# Editing a nanobody against the toxin RelE

The target is the bacterial addiction module toxin RelE: MRKQQLQIRFYQNDLGKEPVRDWLKTLQKDTRKAIGKDMMALQYGWPAGMPVVRALSGHKKLWETRTELRCGISRVLFTIHKNFIVLSHGIIKKSQKTPKRDIDLAEKRKKSFLKDK

The starting binder is a nanobody: QVQLQESGGGLVQAGGSLRLSCAVSGSTFSTYDYGWYRQAPGKQREFVASINSGGSTNYRDSVKGRFTISRDNAKNTVYLQMNSLKPEDTAVYYCNADNIDLYFRGLKADYWGQGTQVTVSS

The predicted pose of the binder on its target:
Amino acid sequence: MRKQQLQIRFYQNDLGKEPVRDWLKTLQKDTRKAIGKDMMALQYGWPAGMPVVRALSGHKKLWETRTELRCGISRVLFTIHKNFIVLSHGIIKKSQKTPKRDIDLAEKRKKSFLKDK
Amino acid sequence: QVQLQESGGGLVQAGGSLRLSCAVSGSTFSTYDYGWYRQAPGKQREFVASINSGGSTNYRDSVKGRFTISRDNAKNTVYLQMNSLKPEDTAVYYCNADNIDLYFRGLKADYWGQGTQVTVSS
């Protein structure tokens, strides 16, 4: 079995801003570290393994991973392009469902990233 | 490796002011985000203030309007100006440096100073 390694990249908009990177910086340090640990593991465990990864029904090449935290459950939505995990959106909510507006935002960012590639 | 050394702590009466300094060495100062945290005896370390590489700041609600974080890229120094100090501000104050890009590469990206004591008497 070949070990596959992917690299994390942050979605970047046309102004050079990286919304997921900026969002992570607003979090408490322990929360950011917990999310980061799962994202690190994803780079070695794709498509199977830890953390829990779910394909988003009705959205091609859009997945979410979840990290359980003291303050809720984070959801980091991403796409895979070549050898990159492109982080499109992140939220923390107590509910079990990822809100549609957040999924739509991640889809929009994914389409924007992939458009010229 | 990044090294952080806090200074400027001490004993001050309530209503007084202190300015904490955090001297940063061993890395490119401008690429890191910085923060101040504090820990009182028997309590968990808590966030006080942060300043990112772009200059944007964030504060714990209980210190907003009283504390100001700043950074001086020419002097490789981070400051915390603490005004209108209260006894509940008594704690050891820690400087923190963080670079999230290095963390996602599996590199050491989170550094702490040794702390400086701030004591506010009534």
């Amino acid at each position: 079995m070949r070990k596959q390694q992917l690299q994390i990249r942050f979605y970047q908009n046309d102004l050079g801003k990286e919304p997921v990177r900026d969002w992570l910086k607003t979090l408490q340090k322990d929360t950011r570290k917990a999310i980061g640990k799962d994202m690190m593991a994803l780079q070695y465990g794709w498509p199977a393994g830890m953390p829990v990864v779910r394909a988003l029904s009705g959205h091609k090449k859009l997945w979410e991973t979840r990290t359980e935290l003291r303050c809720g459950i984070s959801r980091v939505l991403f796409t895979i392009h070549k050898n990159f995990i492109v982080l499109s959106h992140g939220i923390i909510k107590k509910s079990q469902k990822t809100p549609k507006r957040d999924i739509d935002l991640a889809e929009k960012r994914k389409k924007s990233f992939l458009k010229d590639k | 490796q990044v090294q952080l050394q806090e200074s400027g702590g001490g004993l001050v009466q309530a209503g007084g002011s202190l300015r904490l300094s955090c001297a940063v060495s061993g890395s490119t100062f401008s690429t890191y985000d910085y923060g101040w945290y504090r820990q009182a005896p028997g309590k968990q370390r808590e966030f006080v203030a942060s300043i990112n590489s772009g200059g944007s700041t964030n504060y714990r609600d209980s210190v907003k309007g009283r504390f100001t974080i700043s950074r001086d890229n020419a002097k490789n120094t981070v400051y915390l100006q603490m005004n209108s100090l209260k006894p509940e501000d008594t704690a050891v104050y820690y400087c923190n440096a963080d670079n999230i890009d290095l963390y996602f590469r599996g590199l050491k990206a989170d550094y702490w100073g040794q702390g400086t004591q701030v004591t506010v008497s009534s």

The site on RelE comprises helical residues between R21 and Y44, strand residues Q7, I8, F10 and L87, and nearby loops. Numbering runs sequentially along each chain, without an antibody scheme. Every structure and binding outcome here is computed, not measured.

Each variant is compared with the template, the best design so far. The first template is the starting nanobody, which the prediction cannot place reliably on RelE.

## R105G

Q: What does removing this CDR3 side chain do?

A: Predicted affinity falls. Glycine drops a positive charge and loosens the backbone, but neither design docks convincingly, so contacts cannot explain the loss.

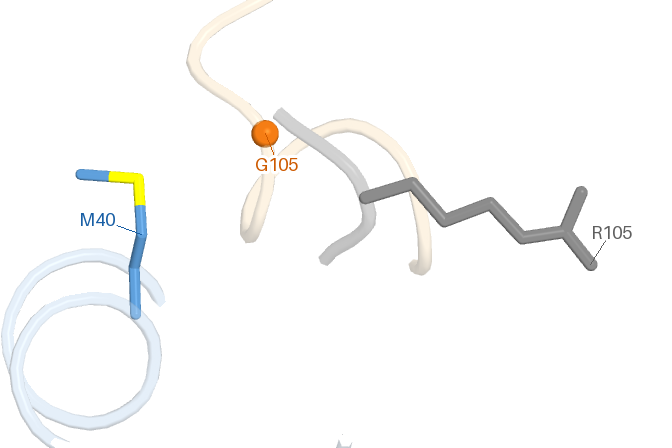
R105G near target M40, with old side chains gray, new ones orange and target residues blue. In every panel, a dashed line is a polar contact in that particular model; the discussion ignores those that don't recur across predictions.

## D33S + Y103R

Q: How does removing a CDR1 acid while adding a CDR3 arginine fare?

A: The variant ranks lower. More positive charge may suit this lysine- and arginine-rich site poorly, though the placement remains too uncertain to tell.

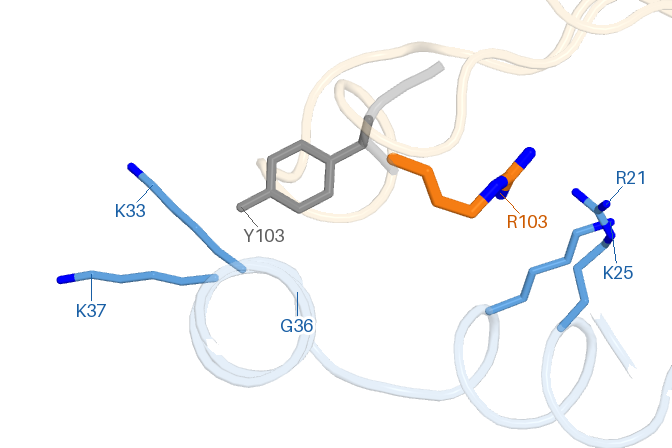
Y103R with target R21, K25, K33, G36 and K37.

## N96W + F104M + R105L

Q: What follows from these hydrophobic replacements in CDR3?

A: They are predicted to diminish binding. No trustworthy pose emerges, leaving the cause unknown.

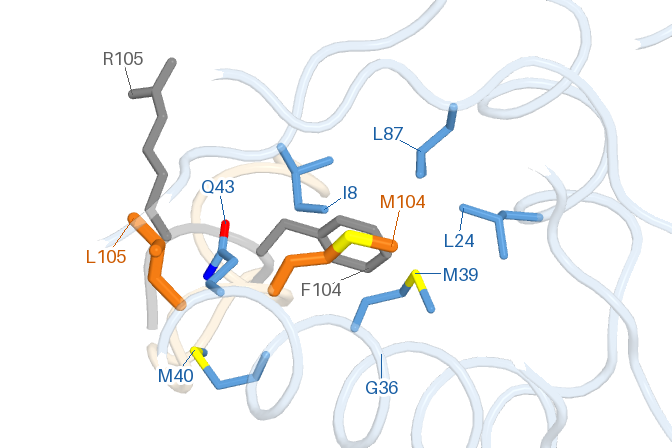
F104M and R105L with target I8, L24, M39, M40 and L87.

## K108E

Q: What happens when this CDR3 charge is reversed?

A: Predicted affinity rises sharply, and the variant becomes the template. The nanobody now has a credible pose, with E108 lying against target K29 and K33 and forming salt bridges to them. The original lysine was probably repelled by these residues.

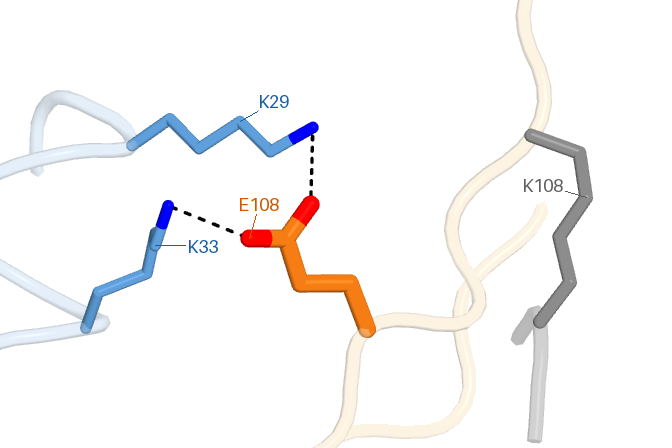
K108E with target K29 and K33, the two designs superimposed.

## S56R

Q: How does arginine fare at this CDR2 position?

A: It is expected to reduce affinity greatly. S56 only grazes target G16 and K17, and with arginine the pose becomes uncertain. A long, positive side chain beside K17 may bring both crowding and repulsion.

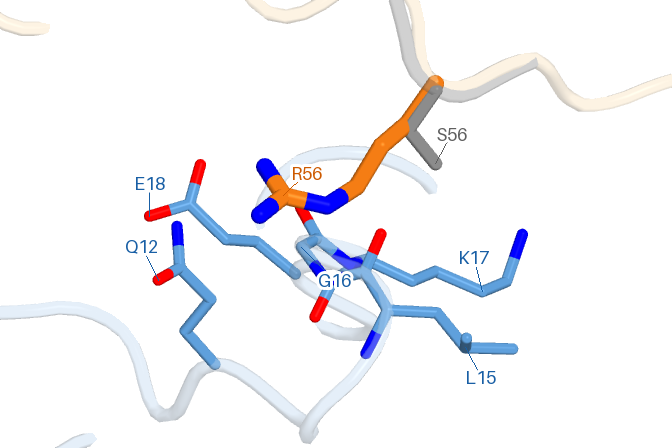
S56R with target G16, K17 and E18, the two designs superimposed.

## R105Q

Q: What does a neutral amide do at this CDR3 position?

A: Predicted affinity is essentially unchanged, so the template stays. Arginine and glutamine both just brush target M40, suggesting that this side chain contributes little.

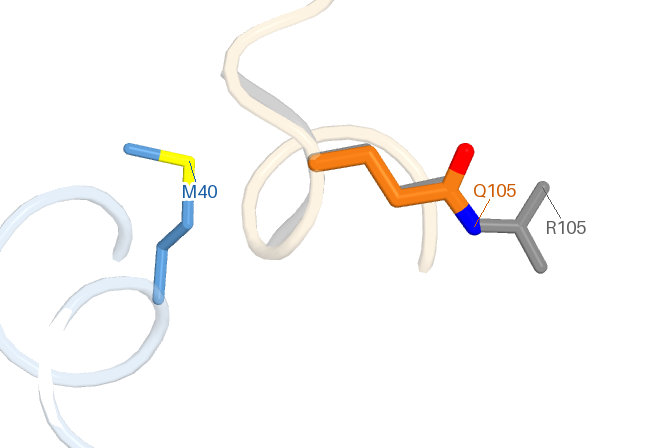
R105Q beside target M40.

## N52K + R105Y + D110N

Q: How does a CDR2 lysine combine with a tyrosine and an amide in CDR3?

A: The variant ranks far lower and no longer docks reliably. N52 and R105 make only glancing contacts in the template, but D110 forms a salt bridge with target K29 that asparagine cannot. Losing it, or adding lysine near target R21 and K25, could be responsible.

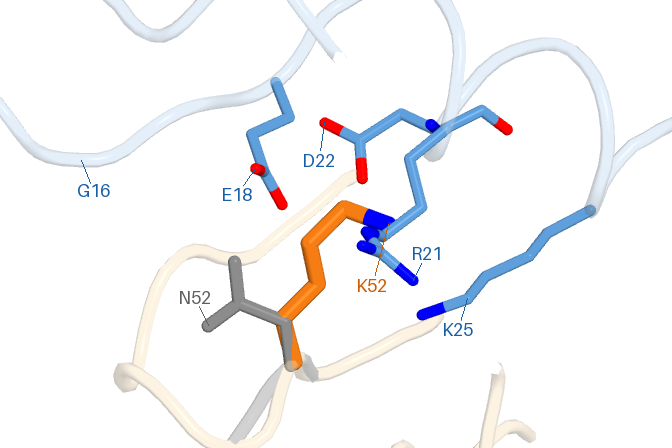
N52K with target E18, R21, D22 and K25, the two designs superimposed.

## S50W + E108D

Q: What comes of enlarging a CDR2 serine and shortening a CDR3 acid?

A: Predicted affinity drops steeply. D108 keeps the charge but makes no lasting contact, perhaps being too short to reach target K29 and K33. W50, despite its size, only skims target K25, and binder R45, N58 and Y103 lose contacts. Either edit could be the cause.

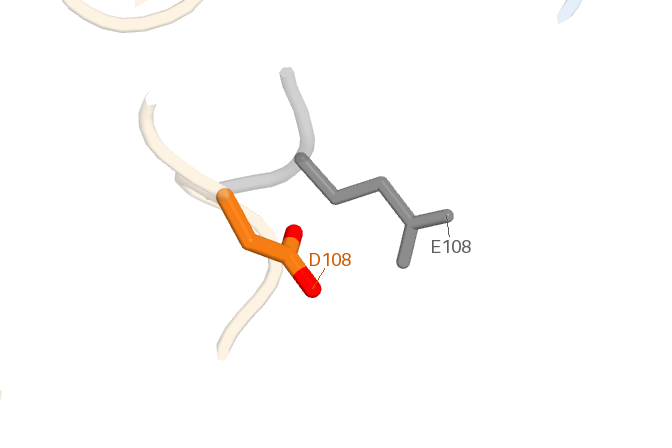
E108D in the superimposed designs, with no target residue near enough to draw.

## D98L + Y103F

Q: What is the effect of making these CDR3 side chains nonpolar?

A: The pair is predicted to boost binding greatly and joins the template. The salt bridge from D98 and hydrogen bond from Y103 to target R32 disappear. Instead, L98 rests on R32, while F103 covers target R32, K33 and G36.

Binder Y37 now hydrogen-bonds to R32 and binder N52 engages target R21 and K25, although I100 and D101 lose contacts. Arginine and lysine have long hydrocarbon stems, which plausibly make good partners for nonpolar side chains. Neither edit can be credited separately.

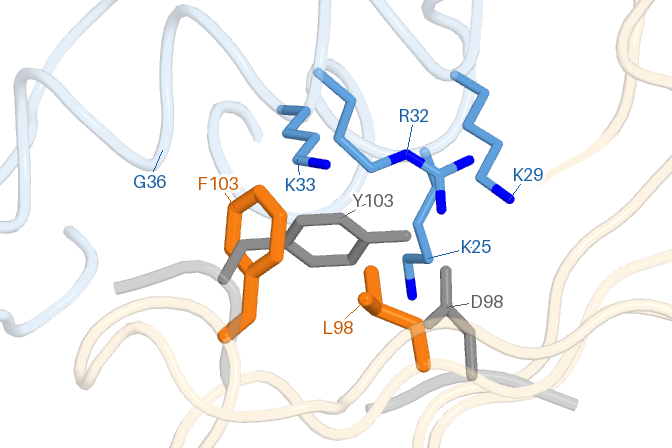
D98L and Y103F with target K25, K29, R32, K33 and G36.

## N52W + N96G + R105W

Q: How do tryptophans in CDR2 and CDR3 fare alongside a new glycine?

A: They are expected to reduce affinity severely, and the pose becomes unreliable. N96 and R105 are marginal contacts, whereas N52 lies against target R21 and hydrogen-bonds to K25. Bulk there is a plausible culprit, though glycine could also unsettle the base of CDR3.

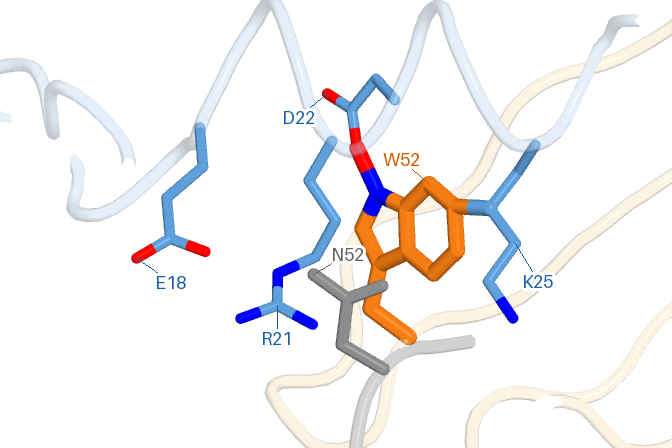
N52W with target E18, R21, D22 and K25.

## F104P

Q: What does proline do in the middle of CDR3?

A: The variant ranks lower. F104 nestles against target I8, F10 and M39, and its backbone hydrogen-bonds to Q43. Proline, small and lacking a backbone NH, loses that bond and sits against target G36, M39, M40 and Q43. Binder F103 shifts from target R32 toward F10 and L24, apparently without making up the loss.

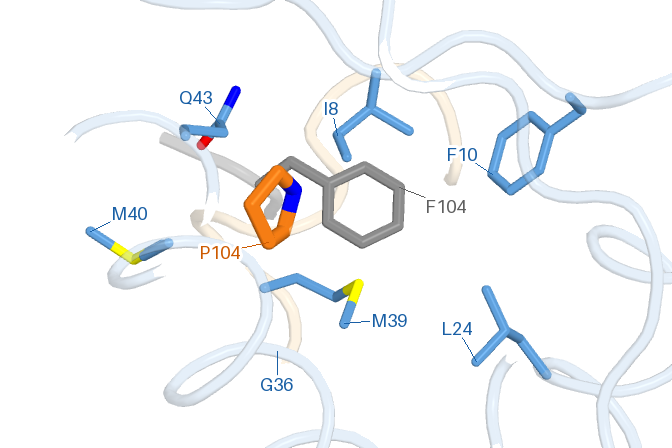
F104P with target I8, F10, G36, M39, M40 and Q43.

## I100W

Q: What does a larger hydrophobic side chain do at this CDR3 position?

A: Predicted affinity holds about level, and the template stays. Tryptophan keeps isoleucine's contacts with target F10 and R21 and adds L24 and K25. However, binder Y37 and L98 let go of target R32, and N52 loses its hydrogen bond to K25, so gains and losses may cancel.

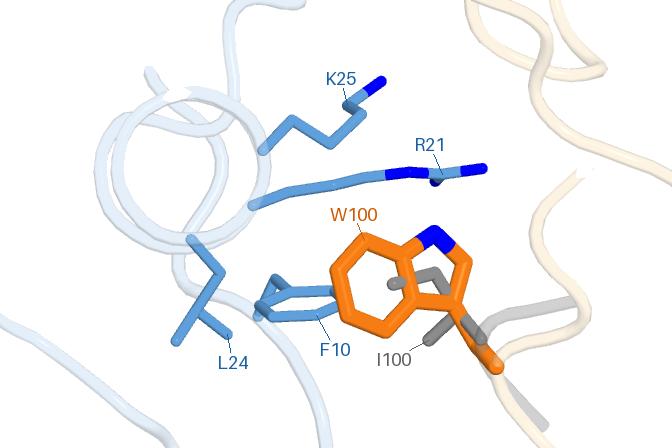
I100W with target F10, R21, L24 and K25.

## N58L + L98Q

Q: What if a CDR2 position turns nonpolar and a CDR3 position polar?

A: This is predicted to diminish binding greatly. L58 gives up asparagine's contact with target D22, and Q98 leaves target R32 to graze K25. The pose shifts, breaking the salt bridge between binder D33 and target R21. The original residues may help seat the nanobody, but their roles cannot be separated here.

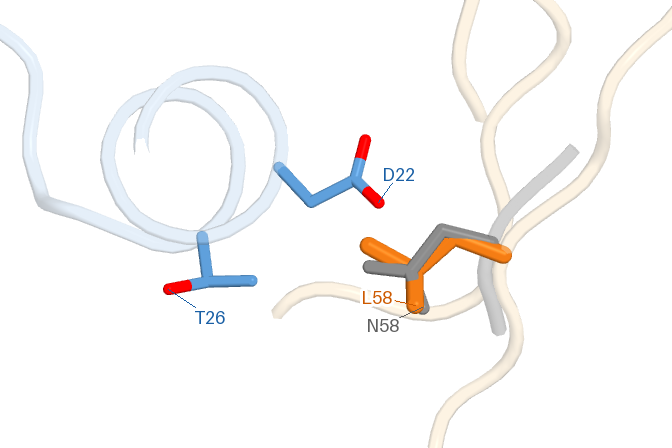
N58L with target D22 and T26.

## N58H + N96R

Q: How do histidine in CDR2 and arginine in CDR3 fare?

A: The variant ranks much lower. It docks differently, with residue 58 moving from target D22 to F84. R96, replacing an asparagine that just reaches target R32, forms a salt bridge with target E18 but sits near positive R21. A new salt bridge seems poor compensation for losing the earlier arrangement.

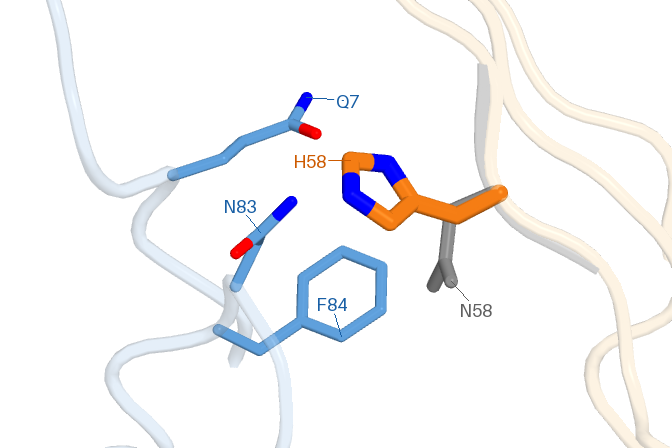
N58H with target Q7, N83 and F84, the two designs superimposed.

## S53F + N96I + F104Y

Q: What follows from a CDR2 ring, plus isoleucine and tyrosine in CDR3?

A: Predicted affinity falls sharply. F53 cannot make serine's hydrogen bond to target R21, and neighboring N52 loses its hold on R21 and K25. Y104 keeps target I8, F10 and Q43 but loses M39, while residue 96 remains peripheral. Disruption of CDR2 and a hydroxyl in a hydrophobic patch may both contribute.

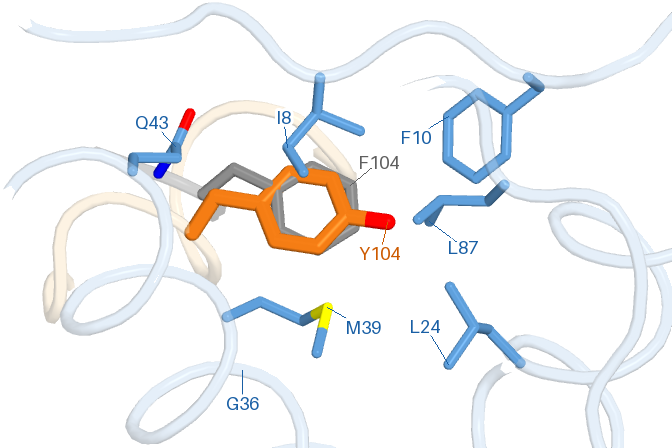
F104Y with target I8, F10, L24, M39, Q43 and L87.

## I100W + F104W + G106Y

Q: What does adding these large aromatic side chains to CDR3 do?

A: The combination is expected to enhance affinity and becomes the template. W104 retains phenylalanine's contacts and extends to target L24 and L87. W100 spreads from target F10 and R21 to L24, K25 and R32. Y106, like glycine, hardly meets target M40, but binder L107 now settles on G36, K37 and M40.

Binder Y37 and L98 again release target R32, and N52 its bond to K25. Broader hydrophobic coverage probably outweighs this. Since I100W alone is neutral, the gain appears to need at least one of the other edits.

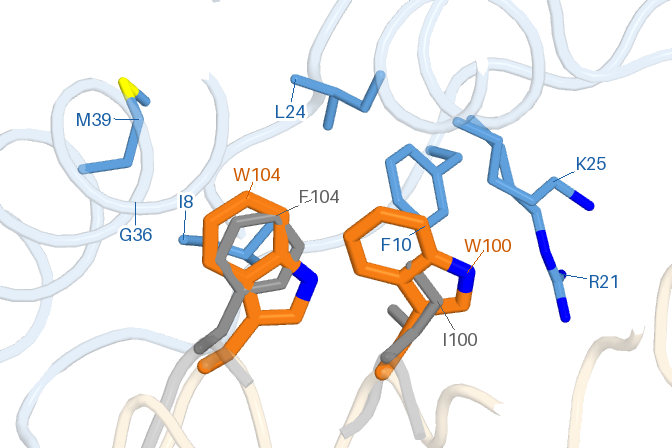
I100W and F104W with target I8, F10, R21, L24, K25 and M39.

## S53G + W104Y

Q: How do smaller residues fare at these CDR2 and CDR3 positions?

A: They are predicted to diminish binding. Glycine forfeits the hydrogen bond to target R21. Y104 keeps target I8, M39 and Q43 but loses F10, L24 and L87. Either loss could outweigh the contacts that binder L107 and E108 gain with target K33.

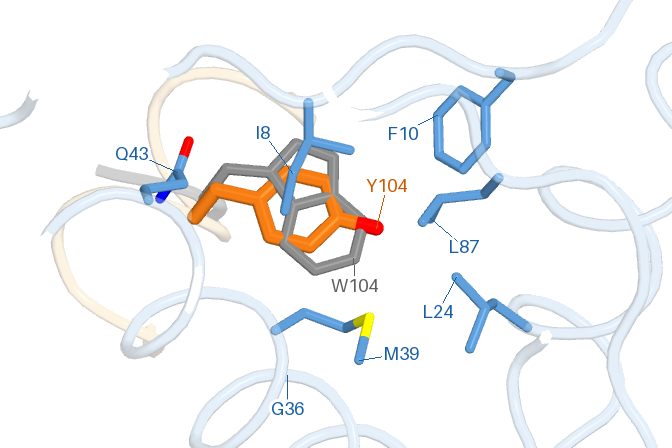
W104Y with target I8, F10, L24, M39, Q43 and L87.

## W100I + F103Y + W104F

Q: What happens when these CDR3 positions return to their starting residues?

A: Predicted affinity falls. I100 retains only target F10, and F104 touches G36 but no longer reaches L87. Y103 adds hydrogen bonds to the backbone of target R32 and K33, which seemingly do not offset the reduced packing.

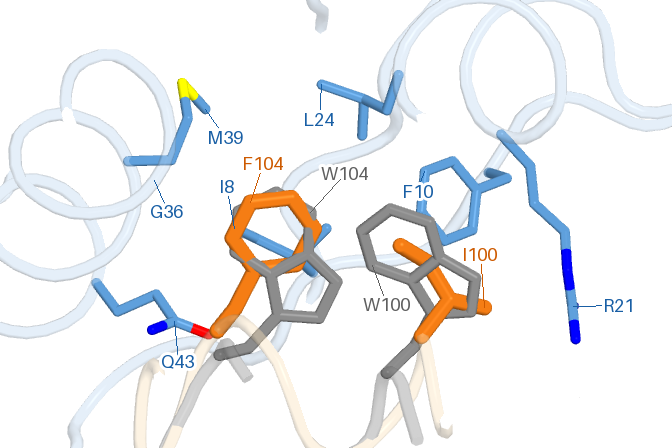
W100I and W104F with target I8, F10, R21, L24 and M39.

## R105H

Q: What does histidine do at this CDR3 position?

A: The variant ranks about level, so the template stays. Arginine's faint contacts with target Q4, Q7, M40 and Y44 give way to a hydrogen bond with Q4. Binder E108 regains target K33 while W100 loses R32. As with glutamine, this position seems to matter little.

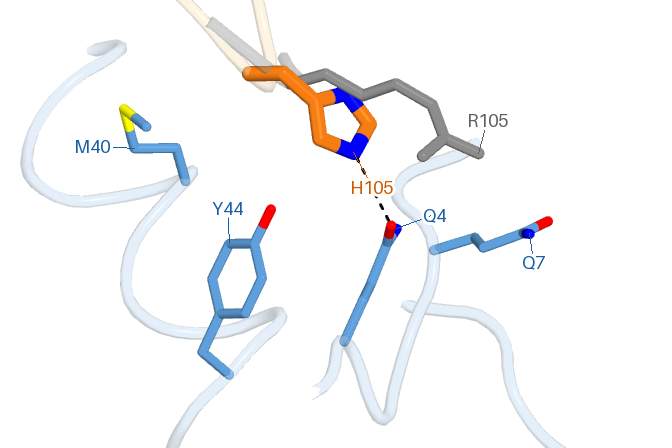
R105H with target Q4, Q7, M40 and Y44.

## The resulting design

The best design carries D98L + I100W + Y103F + F104W + G106Y + K108E. It has a confidently modelled interface and ranks far above the start.

Its sequence is: QVQLQESGGGLVQAGGSLRLSCAVSGSTFSTYDYGWYRQAPGKQREFVASINSGGSTNYRDSVKGRFTISRDNAKNTVYLQMNSLKPEDTAVYYCNALNWDLFWRYLEADYWGQGTQVTVSS

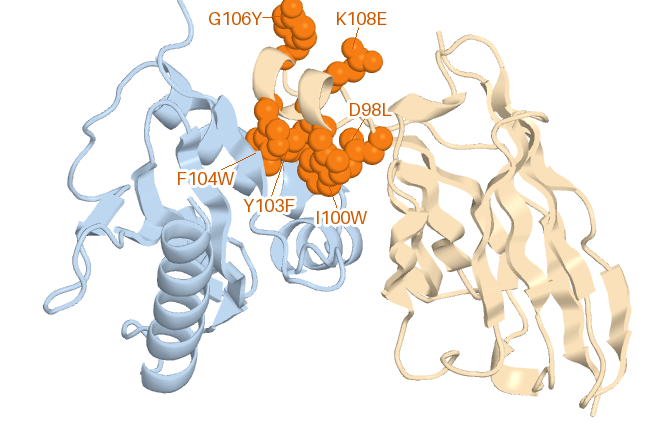
The whole complex, with RelE pale blue, the nanobody pale orange and side chains differing from the start as orange spheres.

## What RelE wants from a binder

The predictions favor large hydrophobic side chains in CDR3. Binder W104 covers target I8, F10, L24, M39 and L87 while its backbone bonds to Q43. Binder W100 spans target F10 through R32, and F103 and L107 lie along the helix from R32 to M40. Leucine at binder 98 is favored together with F103, though it later loses its R32 contact.

Around this core, the models favor acids and small polar residues. Binder D33 pairs with target R21 and K25, and D110 with R32. Glutamate at 108 first secures a pose, although its salt bridges do not persist in the best design. In CDR2, S50, N52, S53 and N58 meet target E18, R21, D22 and K25, while framework Y37, R45 and F47 hold K25, Q28 and T26. Binder 105 accepts glutamine or histidine.

The predictions argue against added positive charge near this basic surface, bulky replacements in CDR2 and proline at 104. Tyrosine at 104 and aspartate at 108 also appear only in lower-ranked variants, though always alongside other edits.